The target is a DUF86 domain-containing protein from Methylococcaceae.

Target sequence: MSQMLLQTIEEAGVAVLTLCEGIEESEFAKSRLTRQEVCRQLGILGVAAHGLAPSMQAALPEIDWASWSNMAESEAKDNPRLWQVISVLVPETLMWLRVYRNQQPELFRTASV

Starting nanobody, numbered sequentially along the chain: EVQLVESGGGLVQAGGSLRLSCAASGSIKRPILMGWYRQAPGKQRVVVASILIPGSTVYSNSVKGRFTISRDNAKNTVYLQMNSLKPEDTAVYYCWLFHASRDDYWGQGTQVTVSS

Here is the predicted structure of the unmutated complex.
Amino acid sequence: MSQMLLQTIEEAGVAVLTLCEGIEESEFAKSRLTRQEVCRQLGILGVAAHGLAPSMQAALPEIDWASWSNMAESEAKDNPRLWQVISVLVPETLMWLRVYRNQQPELFRTASV
Amino acid sequence: EVQLVESGGGLVQAGGSLRLSCAASGSIKRPILMGWYRQAPGKQRVVVASILIPGSTVYSNSVKGRFTISRDNAKNTVYLQMNSLKPEDTAVYYCWLFHASRDDYWGQGTQVTVSS
Repeated sequence: MSQMLLQTIEEAGVAVLTLCEGIEESEFAKSRLTRQEVCRQLGILGVAAHGLAPSMQAALPEIDWASWSNMAESEAKDNPRLWQVISVLVPETLMWLRVYRNQQPELFRTASV
Repeated sequence: EVQLVESGGGLVQAGGSLRLSCAASGSIKRPILMGWYRQAPGKQRVVVASILIPGSTVYSNSVKGRFTISRDNAKNTVYLQMNSLKPEDTAVYYCWLFHASRDDYWGQGTQVTVSS
């Protein structure tokens, strides 16, 4: 359950960074199709982050869960700091997920039945 | 399949500097993150620094301000410039790559020893 949500967060984050690879903020602002797909992925990420049990969020304290919860409550396209989400929050979230996957792999096991 | 080869480790006095290099080869199109972990004797492997794209770097608090991670995309090489080294920086340093396929790859490790 939590492992599936963590995988969803990682997949959505990777998708965001892949869509934005090699572009600058001004190019992002001009591309409606890129912005639409990025915001869709951020929505998926935010919903998955919001669905994590508080105990799981507490196990990964370096990730800014509050910012993700705020995004689950509003559409990403309405976020006035959308580029900061893409260029800071997403990369930091992914980095910490990889750190914890290495240091506490039991949190990420998918076959728990 | 990605191969990572670290170099640049060694023995250095406290306050000194070292520069670690990690060359990546193989199927390395579109890596997401590259970085460095370290493992001190009897301890867990922990993150030191990572770099995602130019200007997007993260450091552990214990090395912030002393270590600098950089990446040469033309050479598929990541570097760790370690300044103001302390005995507590003594560890095996591992190069790490997170690929867009969501696979992790690790180097063999290079020893860094900081004497007081």

All structures and binding changes described here were predicted by computer, not measured.

## Trial 1: position 33

The first swap changed the binder's leucine 33 to glutamine. This CDR1 leucine had rested against the target's Met95. The variant was predicted to bind worse, and it had no reliable pose. A longer, polar side chain probably made a poor neighbor for the hydrophobic methionine.

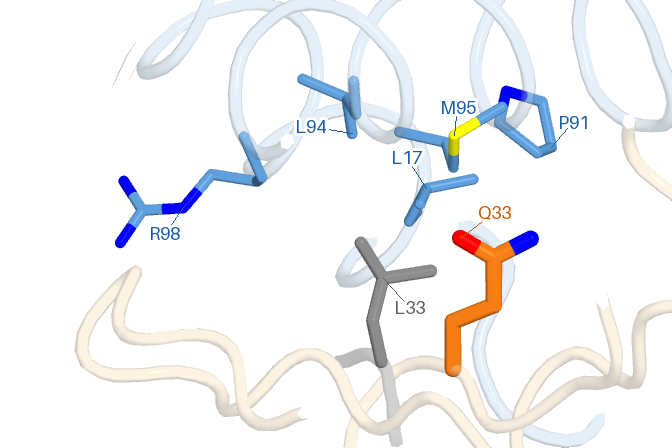
Leucine 33 to glutamine near target Met95, with the old side chain gray, the new one orange and target residues blue. Only one of the repeated predictions is pictured each time, with dashes for its possible hydrogen bonds; the description keeps to bonds found in a majority of the models.

## Trial 2: position 52

In CDR2, leucine 52, which touched the target's Leu17 and Pro91, was changed to asparagine. Predicted binding stayed about level, so the starting design remained the incumbent, the best so far. Asn52 kept only the Pro91 contact, suggesting that the leucine's reach to Leu17 added little.

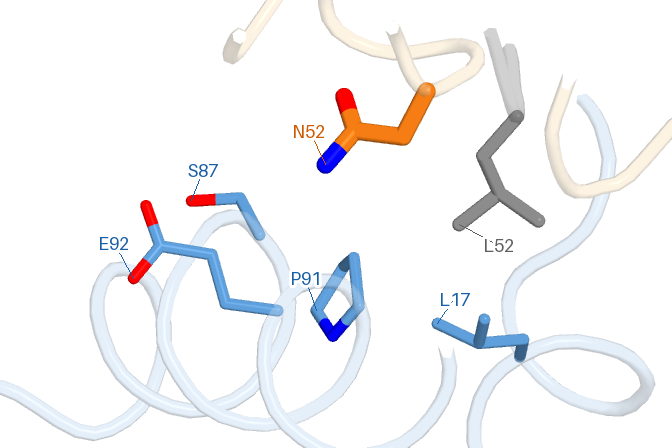
Leucine 52 to asparagine, with target Leu17, Ser87, Pro91 and Glu92.

## Trial 3: position 50

Next came serine 50 to tyrosine, at a CDR2 site that only grazed the target's Met95. This design was predicted to bind worse and could not be placed with confidence. The aromatic ring may have needed more room than the site offered.

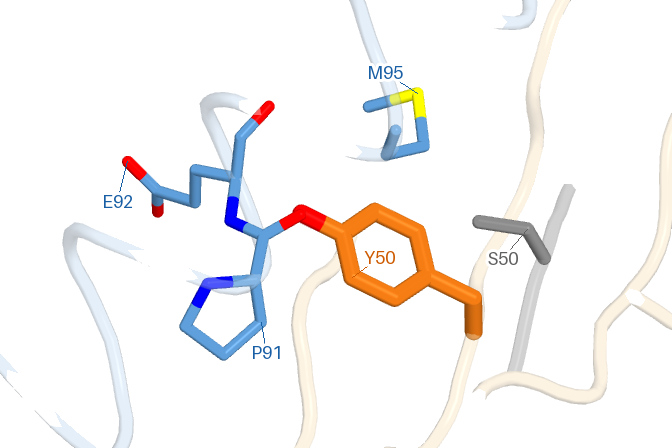
Serine 50 to tyrosine, with target Pro91, Glu92 and Met95.

## Trial 4: position 96

The binder's CDR3 tryptophan 96, lying against the target's Arg98, became methionine. The prediction was for worse binding, with no dependable pose. A broad aromatic face suits arginine's long chain and flat, charged tip, and a flexible methionine probably could not replace it.

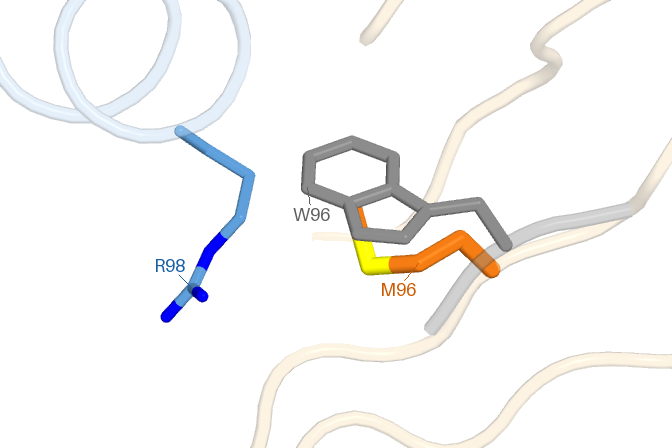
Binder tryptophan 96 to methionine, beside target Arg98.

## Trial 5: position 56

This trial changed serine 56 to proline in CDR2, where the serine brushed the target's Ser87 and Pro91. The variant was predicted to bind worse, and its placement was uncertain. Such faint contacts hardly explained the loss, though proline may have forced the loop into an unsuitable shape.

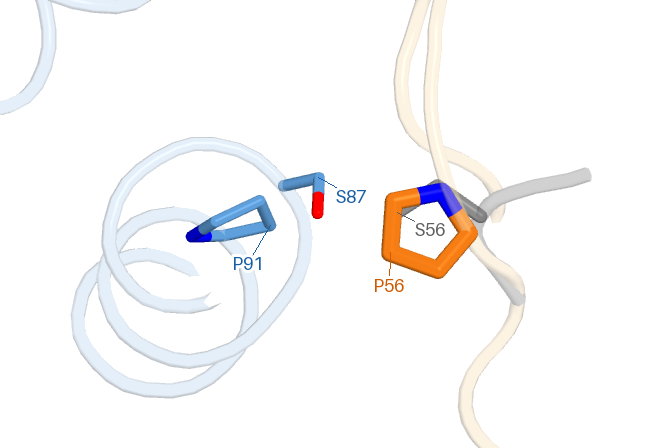
Serine 56 to proline, laid onto the earlier design's pose, with target Ser87 and Pro91.

## Trial 6: position 33

The binder's leucine 33, against the target's Met95, was now changed to threonine. This design was predicted to bind better and became the incumbent.

Thr33 still touched Met95, now joined there by the binder's Leu52 and Trp96, and Leu52 also reached the target's Glu92. Meanwhile, the binder's Phe98 left target Glu10 and Val14, and its Arg102 stopped packing against Glu10. The shorter side chain apparently let the nanobody settle differently around the methionine.

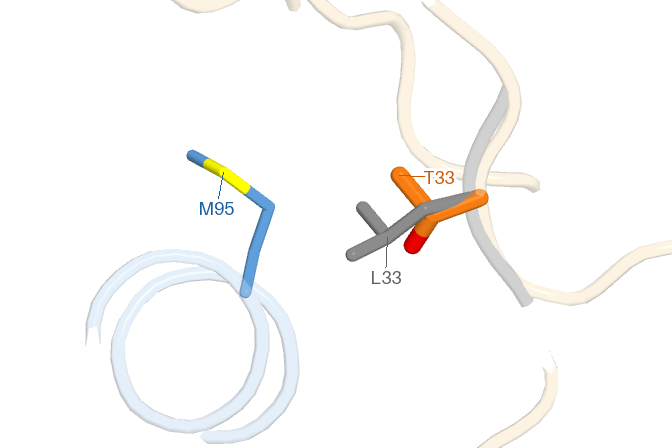
Leucine 33 to threonine beside target Met95, with the old binder laid onto the new pose.

## Trial 7: position 100

Alanine 100 to leucine altered a CDR3 residue that just reached the target's Val14. Better binding was predicted, and the swap was carried forward. Leu100 lay across the target's Val14, Leu17 and Thr18, probably covering a largely nonpolar helical patch that alanine was too short to bury.

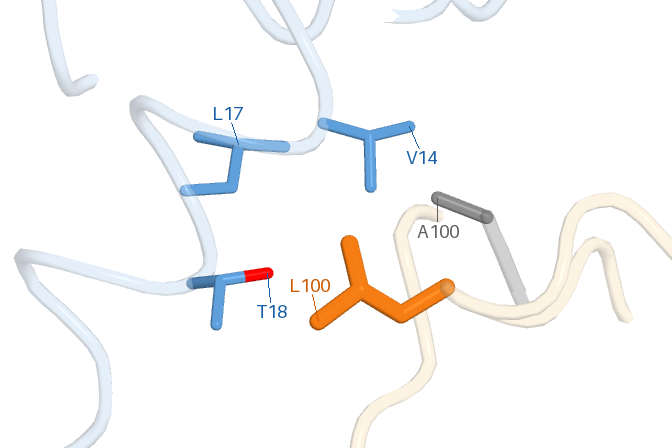
Alanine 100 to leucine, with target Val14, Leu17 and Thr18.

## Trial 8: positions 30 and 102

Two swaps came together: arginine 30 to glycine in CDR1 and arginine 102 to leucine in CDR3. Arg30 had packed against the target's Glu21 and formed a salt bridge with it. Arg102 had touched target Val14 and made a backbone hydrogen bond to target Arg98.

The pair was predicted to bind better and was kept. Gly30 held Glu21 through a backbone hydrogen bond, while Leu102 preserved both of its predecessor's interactions. Leucine plausibly suited the valine and removed a positive charge near Arg98, but neither swap could be credited alone.

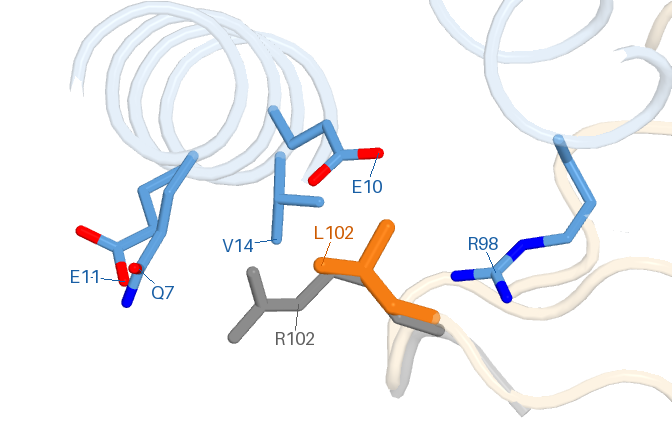
Arginine 102 to leucine, with target Gln7, Glu10, Glu11, Val14 and Arg98.

## Trial 9: position 33

The binder's threonine 33, in contact with target Met95, was trimmed to alanine. Predicted binding hardly moved, and threonine stayed. Ala33 only skimmed Met95, and the binder's Trp96 lost touch with target Val99. Threonine's advantage over leucine therefore seemed to come from its small size more than its hydroxyl.

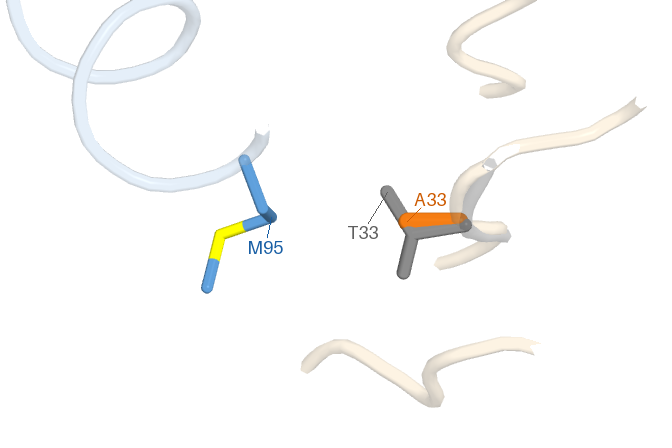
Threonine 33 to alanine, beside target Met95.

## Trial 10: position 57

CDR2 threonine 57, which had no consistent contact with the target, was changed to lysine. The variant was predicted to bind about as well as the incumbent and was not adopted. Lysine found no lasting partner either, probably leaving its charge in solvent.

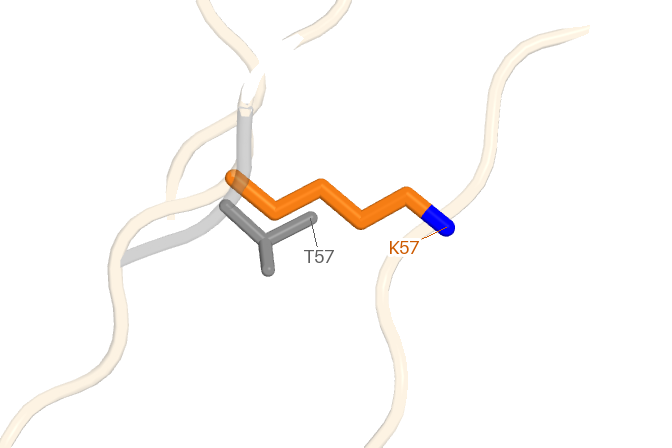
Threonine 57 to lysine, with no target residue close enough to be drawn.

## Trial 11: positions 50, 98, 100 and 102

This trial combined serine 50 to arginine, phenylalanine 98 to tryptophan, leucine 100 to phenylalanine and leucine 102 to valine. Ser50 had grazed the target's Met95, and Phe98 had packed against its Leu94, Met95 and Arg98. Leu100 had covered target Val14 and Leu17, while Leu102 had touched Val14 and made a backbone hydrogen bond to Arg98.

The combination was predicted to bind far worse, and no trustworthy pose emerged. Enlarging three side chains may have crowded the interface, though this trial could not single out a cause.

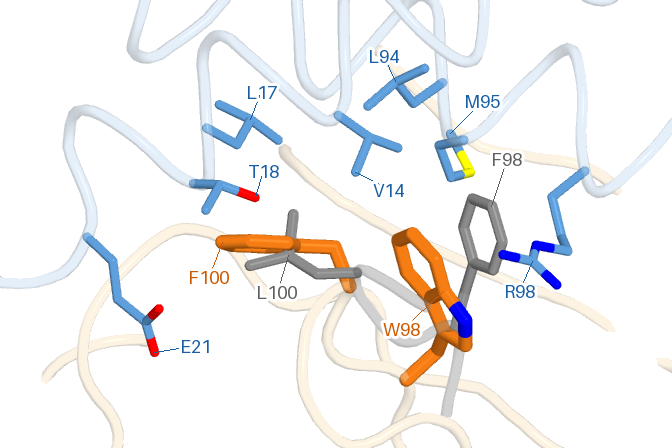
Leucine 100 to phenylalanine and phenylalanine 98 to tryptophan, with target residues including Val14, Leu17, Leu94, Met95 and Arg98.

## Trial 12: positions 58 and 100

Valine 58 to leucine in CDR2 was paired with leucine 100 to histidine. The valine had sat against the target's Met95 and Trp96, and the leucine against its Val14 and Leu17. Together they were predicted to bind worse.

Leu58 retained both partners, but His100 kept only Val14. Contacts also shifted nearby: the binder's Ile32 left target Leu17 and Pro91, while its Pro31 and Leu52 picked up Leu17. Polar histidine may have covered that patch poorly, although the swap at 58 could also have contributed.

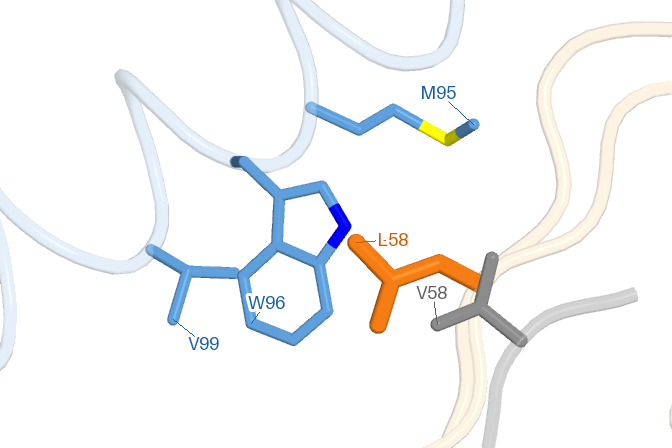
Valine 58 to leucine, with target Met95, Trp96 and Val99.

## Trial 13: position 50

Serine 50 to arginine was tested alone, replacing the binder residue that lightly touched target Met95. Far worse binding was predicted, with no credible pose. A long, charged side chain probably could not fit beside the methionine. This swap alone could thus account for trial 11, leaving the other three unjudged.

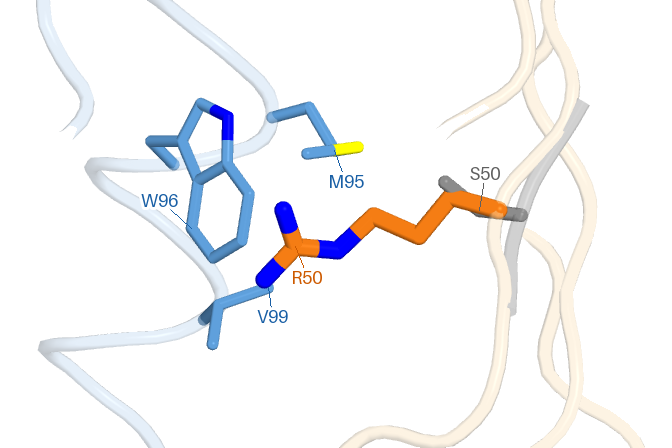
Serine 50 to arginine, laid onto the earlier design's pose, with target Met95, Trp96 and Val99.

## Trial 14: positions 31, 52, 54 and 98

The swaps were proline 31 to leucine in CDR1, leucine 52 to glycine and proline 54 to phenylalanine in CDR2, and phenylalanine 98 to leucine in CDR3. Pro31 had no regular partner, and Pro54 just reached the target's Ser87. Leu52 had touched target Pro91, Glu92 and Met95, and Phe98 had touched target Leu94, Met95 and Arg98.

This design was predicted to bind better and took over as incumbent. Phe54 nestled against the target's Cys20, Trp83 and Ser87. Leu31 and Gly52 made no stable contacts, and Leu98 kept only Arg98. The binder's Ser56 and Val58 gained target Val88 and Glu92, respectively, while its Trp96 left Val99 and its Asp104 lost a salt bridge to Arg98. The aromatic ring's new, mostly hydrophobic site was a plausible source of the gain, but no variant isolated it.

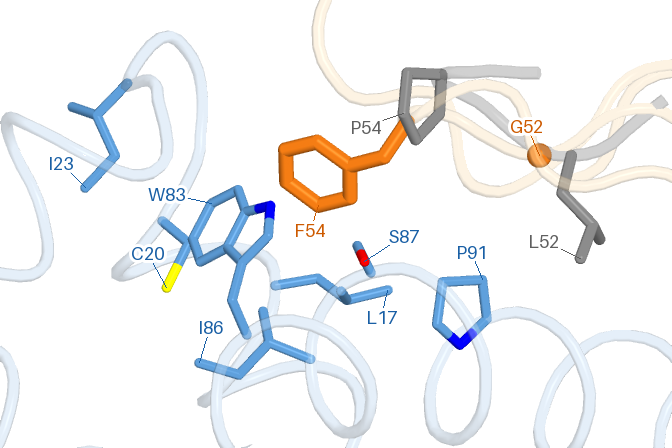
Proline 54 to phenylalanine and leucine 52 to glycine, with target residues including Leu17, Cys20, Trp83, Ser87 and Pro91.

## Trial 15: position 58

The binder's valine 58, packed against target Glu92, Met95 and Trp96, became lysine. The variant was predicted to bind worse. Lys58 merely brushed Glu92, and the framework traded several contacts with target Asn102 and Gln103 for a backbone hydrogen bond from its Arg45 to Gln103. Approaching an opposite charge apparently did not repay the lost hydrophobic packing.

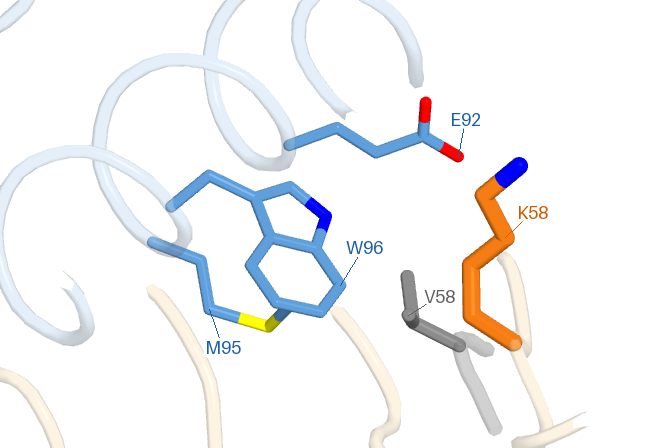
Valine 58 to lysine, with target Glu92, Met95 and Trp96.

## Trial 16: positions 33 and 50

Threonine 33 to serine accompanied serine 50 to tyrosine. Both binder residues had touched the target's Met95, the threonine firmly and the serine faintly. The pair was predicted to bind far worse.

Tyr50 pressed against Met95, but Ser33 scarcely reached it. The binder's Val58, Ile32 and Val46 lost target Met95, Leu94 and Gln103, respectively. Tyrosine was the likelier cause, since it had lowered predicted binding alone, whereas shrinking residue 33 to alanine had been tolerated.

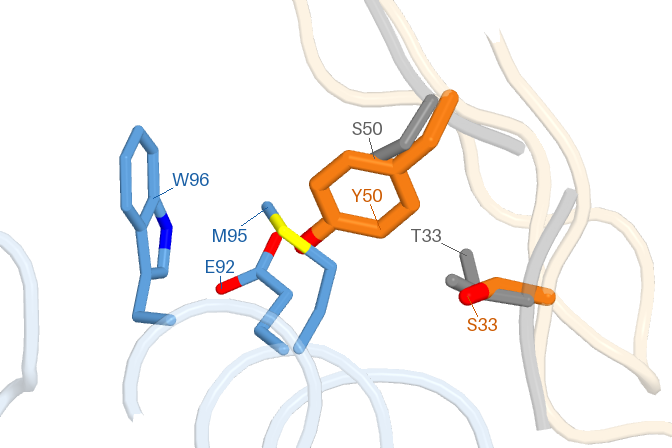
Serine 50 to tyrosine and threonine 33 to serine, with target Glu92, Met95 and Trp96.

## Trial 17: position 50

The binder's serine 50, still at the edge of target Met95, was changed to glutamate. This variant was predicted to bind far worse. Glu50 packed against Met95, and the binder's Phe54 and Leu100 gained target Leu17 and Thr18, but its Ile32, Val47 and Ser56 lost target Leu94, Trp96 and Val88. With aromatic, positive and negative replacements all faring poorly, excess size was the simplest shared explanation.

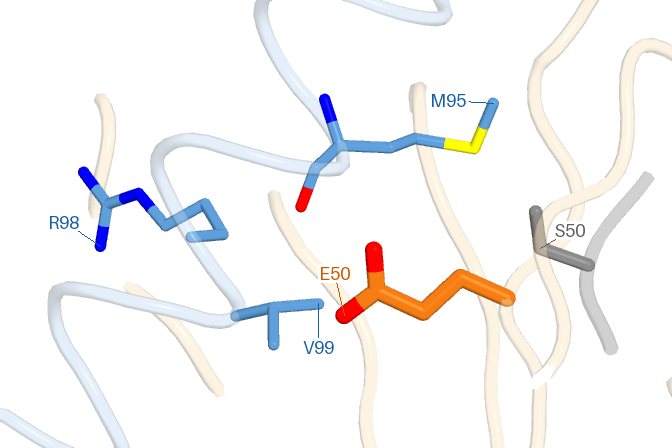
Serine 50 to glutamate, with target Met95, Arg98 and Val99.

## Trial 18: position 57

Threonine 57 to arginine changed a binder residue that by now skimmed the target's Glu92. Predicted binding was essentially unchanged, and the incumbent stood. Arg57 came only into marginal contact with Glu92, forming no salt bridge, and the binder's Val46 slipped off target Gln103. As with lysine, the position seemed too peripheral to matter.

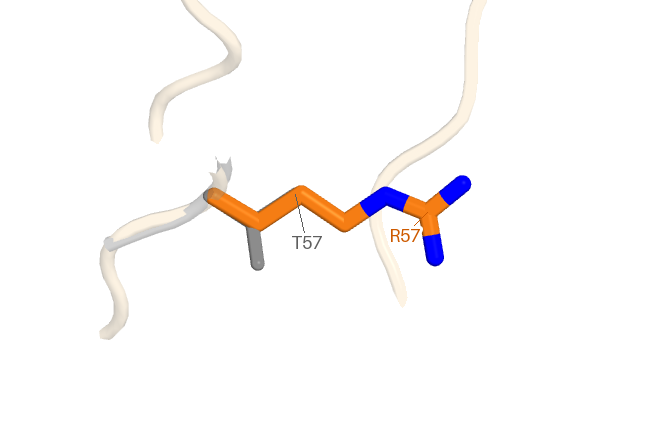
Threonine 57 to arginine, with no target residue near enough to be drawn.

## Trial 19: position 102

The binder's leucine 102 became methionine. The leucine had touched target Glu10 and Val14 and made a backbone hydrogen bond to target Arg98. The variant was predicted to bind about equally well, so leucine stayed. Met102 kept both side-chain contacts and added target Leu94, and the binder's Asp104 regained its Arg98 salt bridge, but the backbone hydrogen bond disappeared. These changes may have offset each other.

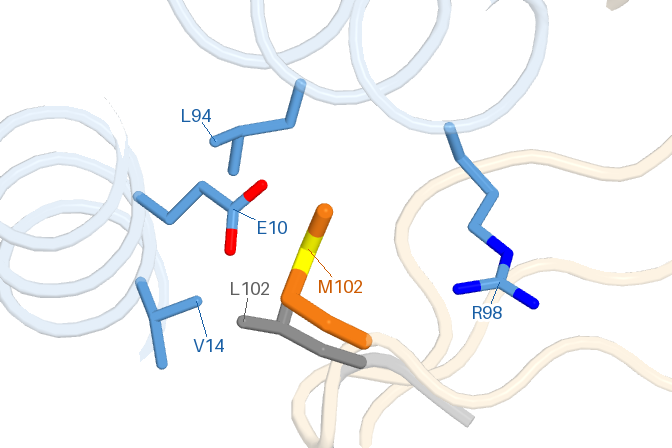
Leucine 102 to methionine, with target Glu10, Val14, Leu94 and Arg98.

## What the predictions favored

The best design came from trial 14 and carried Gly30, Leu31, Thr33, Gly52, Phe54, Leu98, Leu100 and Leu102. It was predicted to bind far better than the starting nanobody, with a confidently modelled interface.

Final sequence: EVQLVESGGGLVQAGGSLRLSCAASGSIKGLITMGWYRQAPGKQRVVVASIGIFGSTVYSNSVKGRFTISRDNAKNTVYLQMNSLKPEDTAVYYCWLLHLSLDDYWGQGTQVTVSS

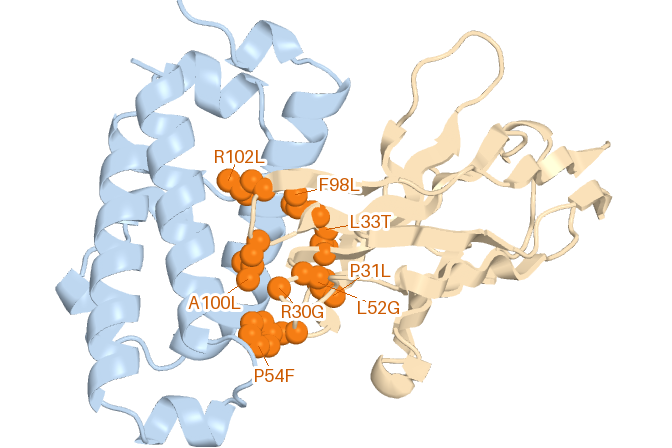
The final complex, with the target pale blue, the binder pale orange and side chains that differ from the start as orange spheres.

The predictions favored close, mostly nonpolar coverage of the target's helices. Around target Met95, that meant small side chains at binder positions 33 and 50, with valine at 58 also reaching target Trp96. The target's Arg98 was best served by keeping the binder's Trp96, and its Val14 and Leu17 by leucine at binder position 100. Leucine and methionine did about equally well at binder position 102, while 57 tolerated long, positive side chains without benefit.

Less certainly, because they arrived with other swaps, the binder's Phe54 suited the target's Cys20 and Trp83 patch, and its Gly30 offered a backbone hydrogen bond to target Glu21. The framework completed the interface, with Val47 against target Trp96 and Val99, and Tyr37 and Gln44 hydrogen bonding to target Asn102 and Gln103.

In the binder, the predictions argued against glutamine at 33, proline at 56, lysine at 58, methionine at 96 and, most consistently, larger side chains at 50.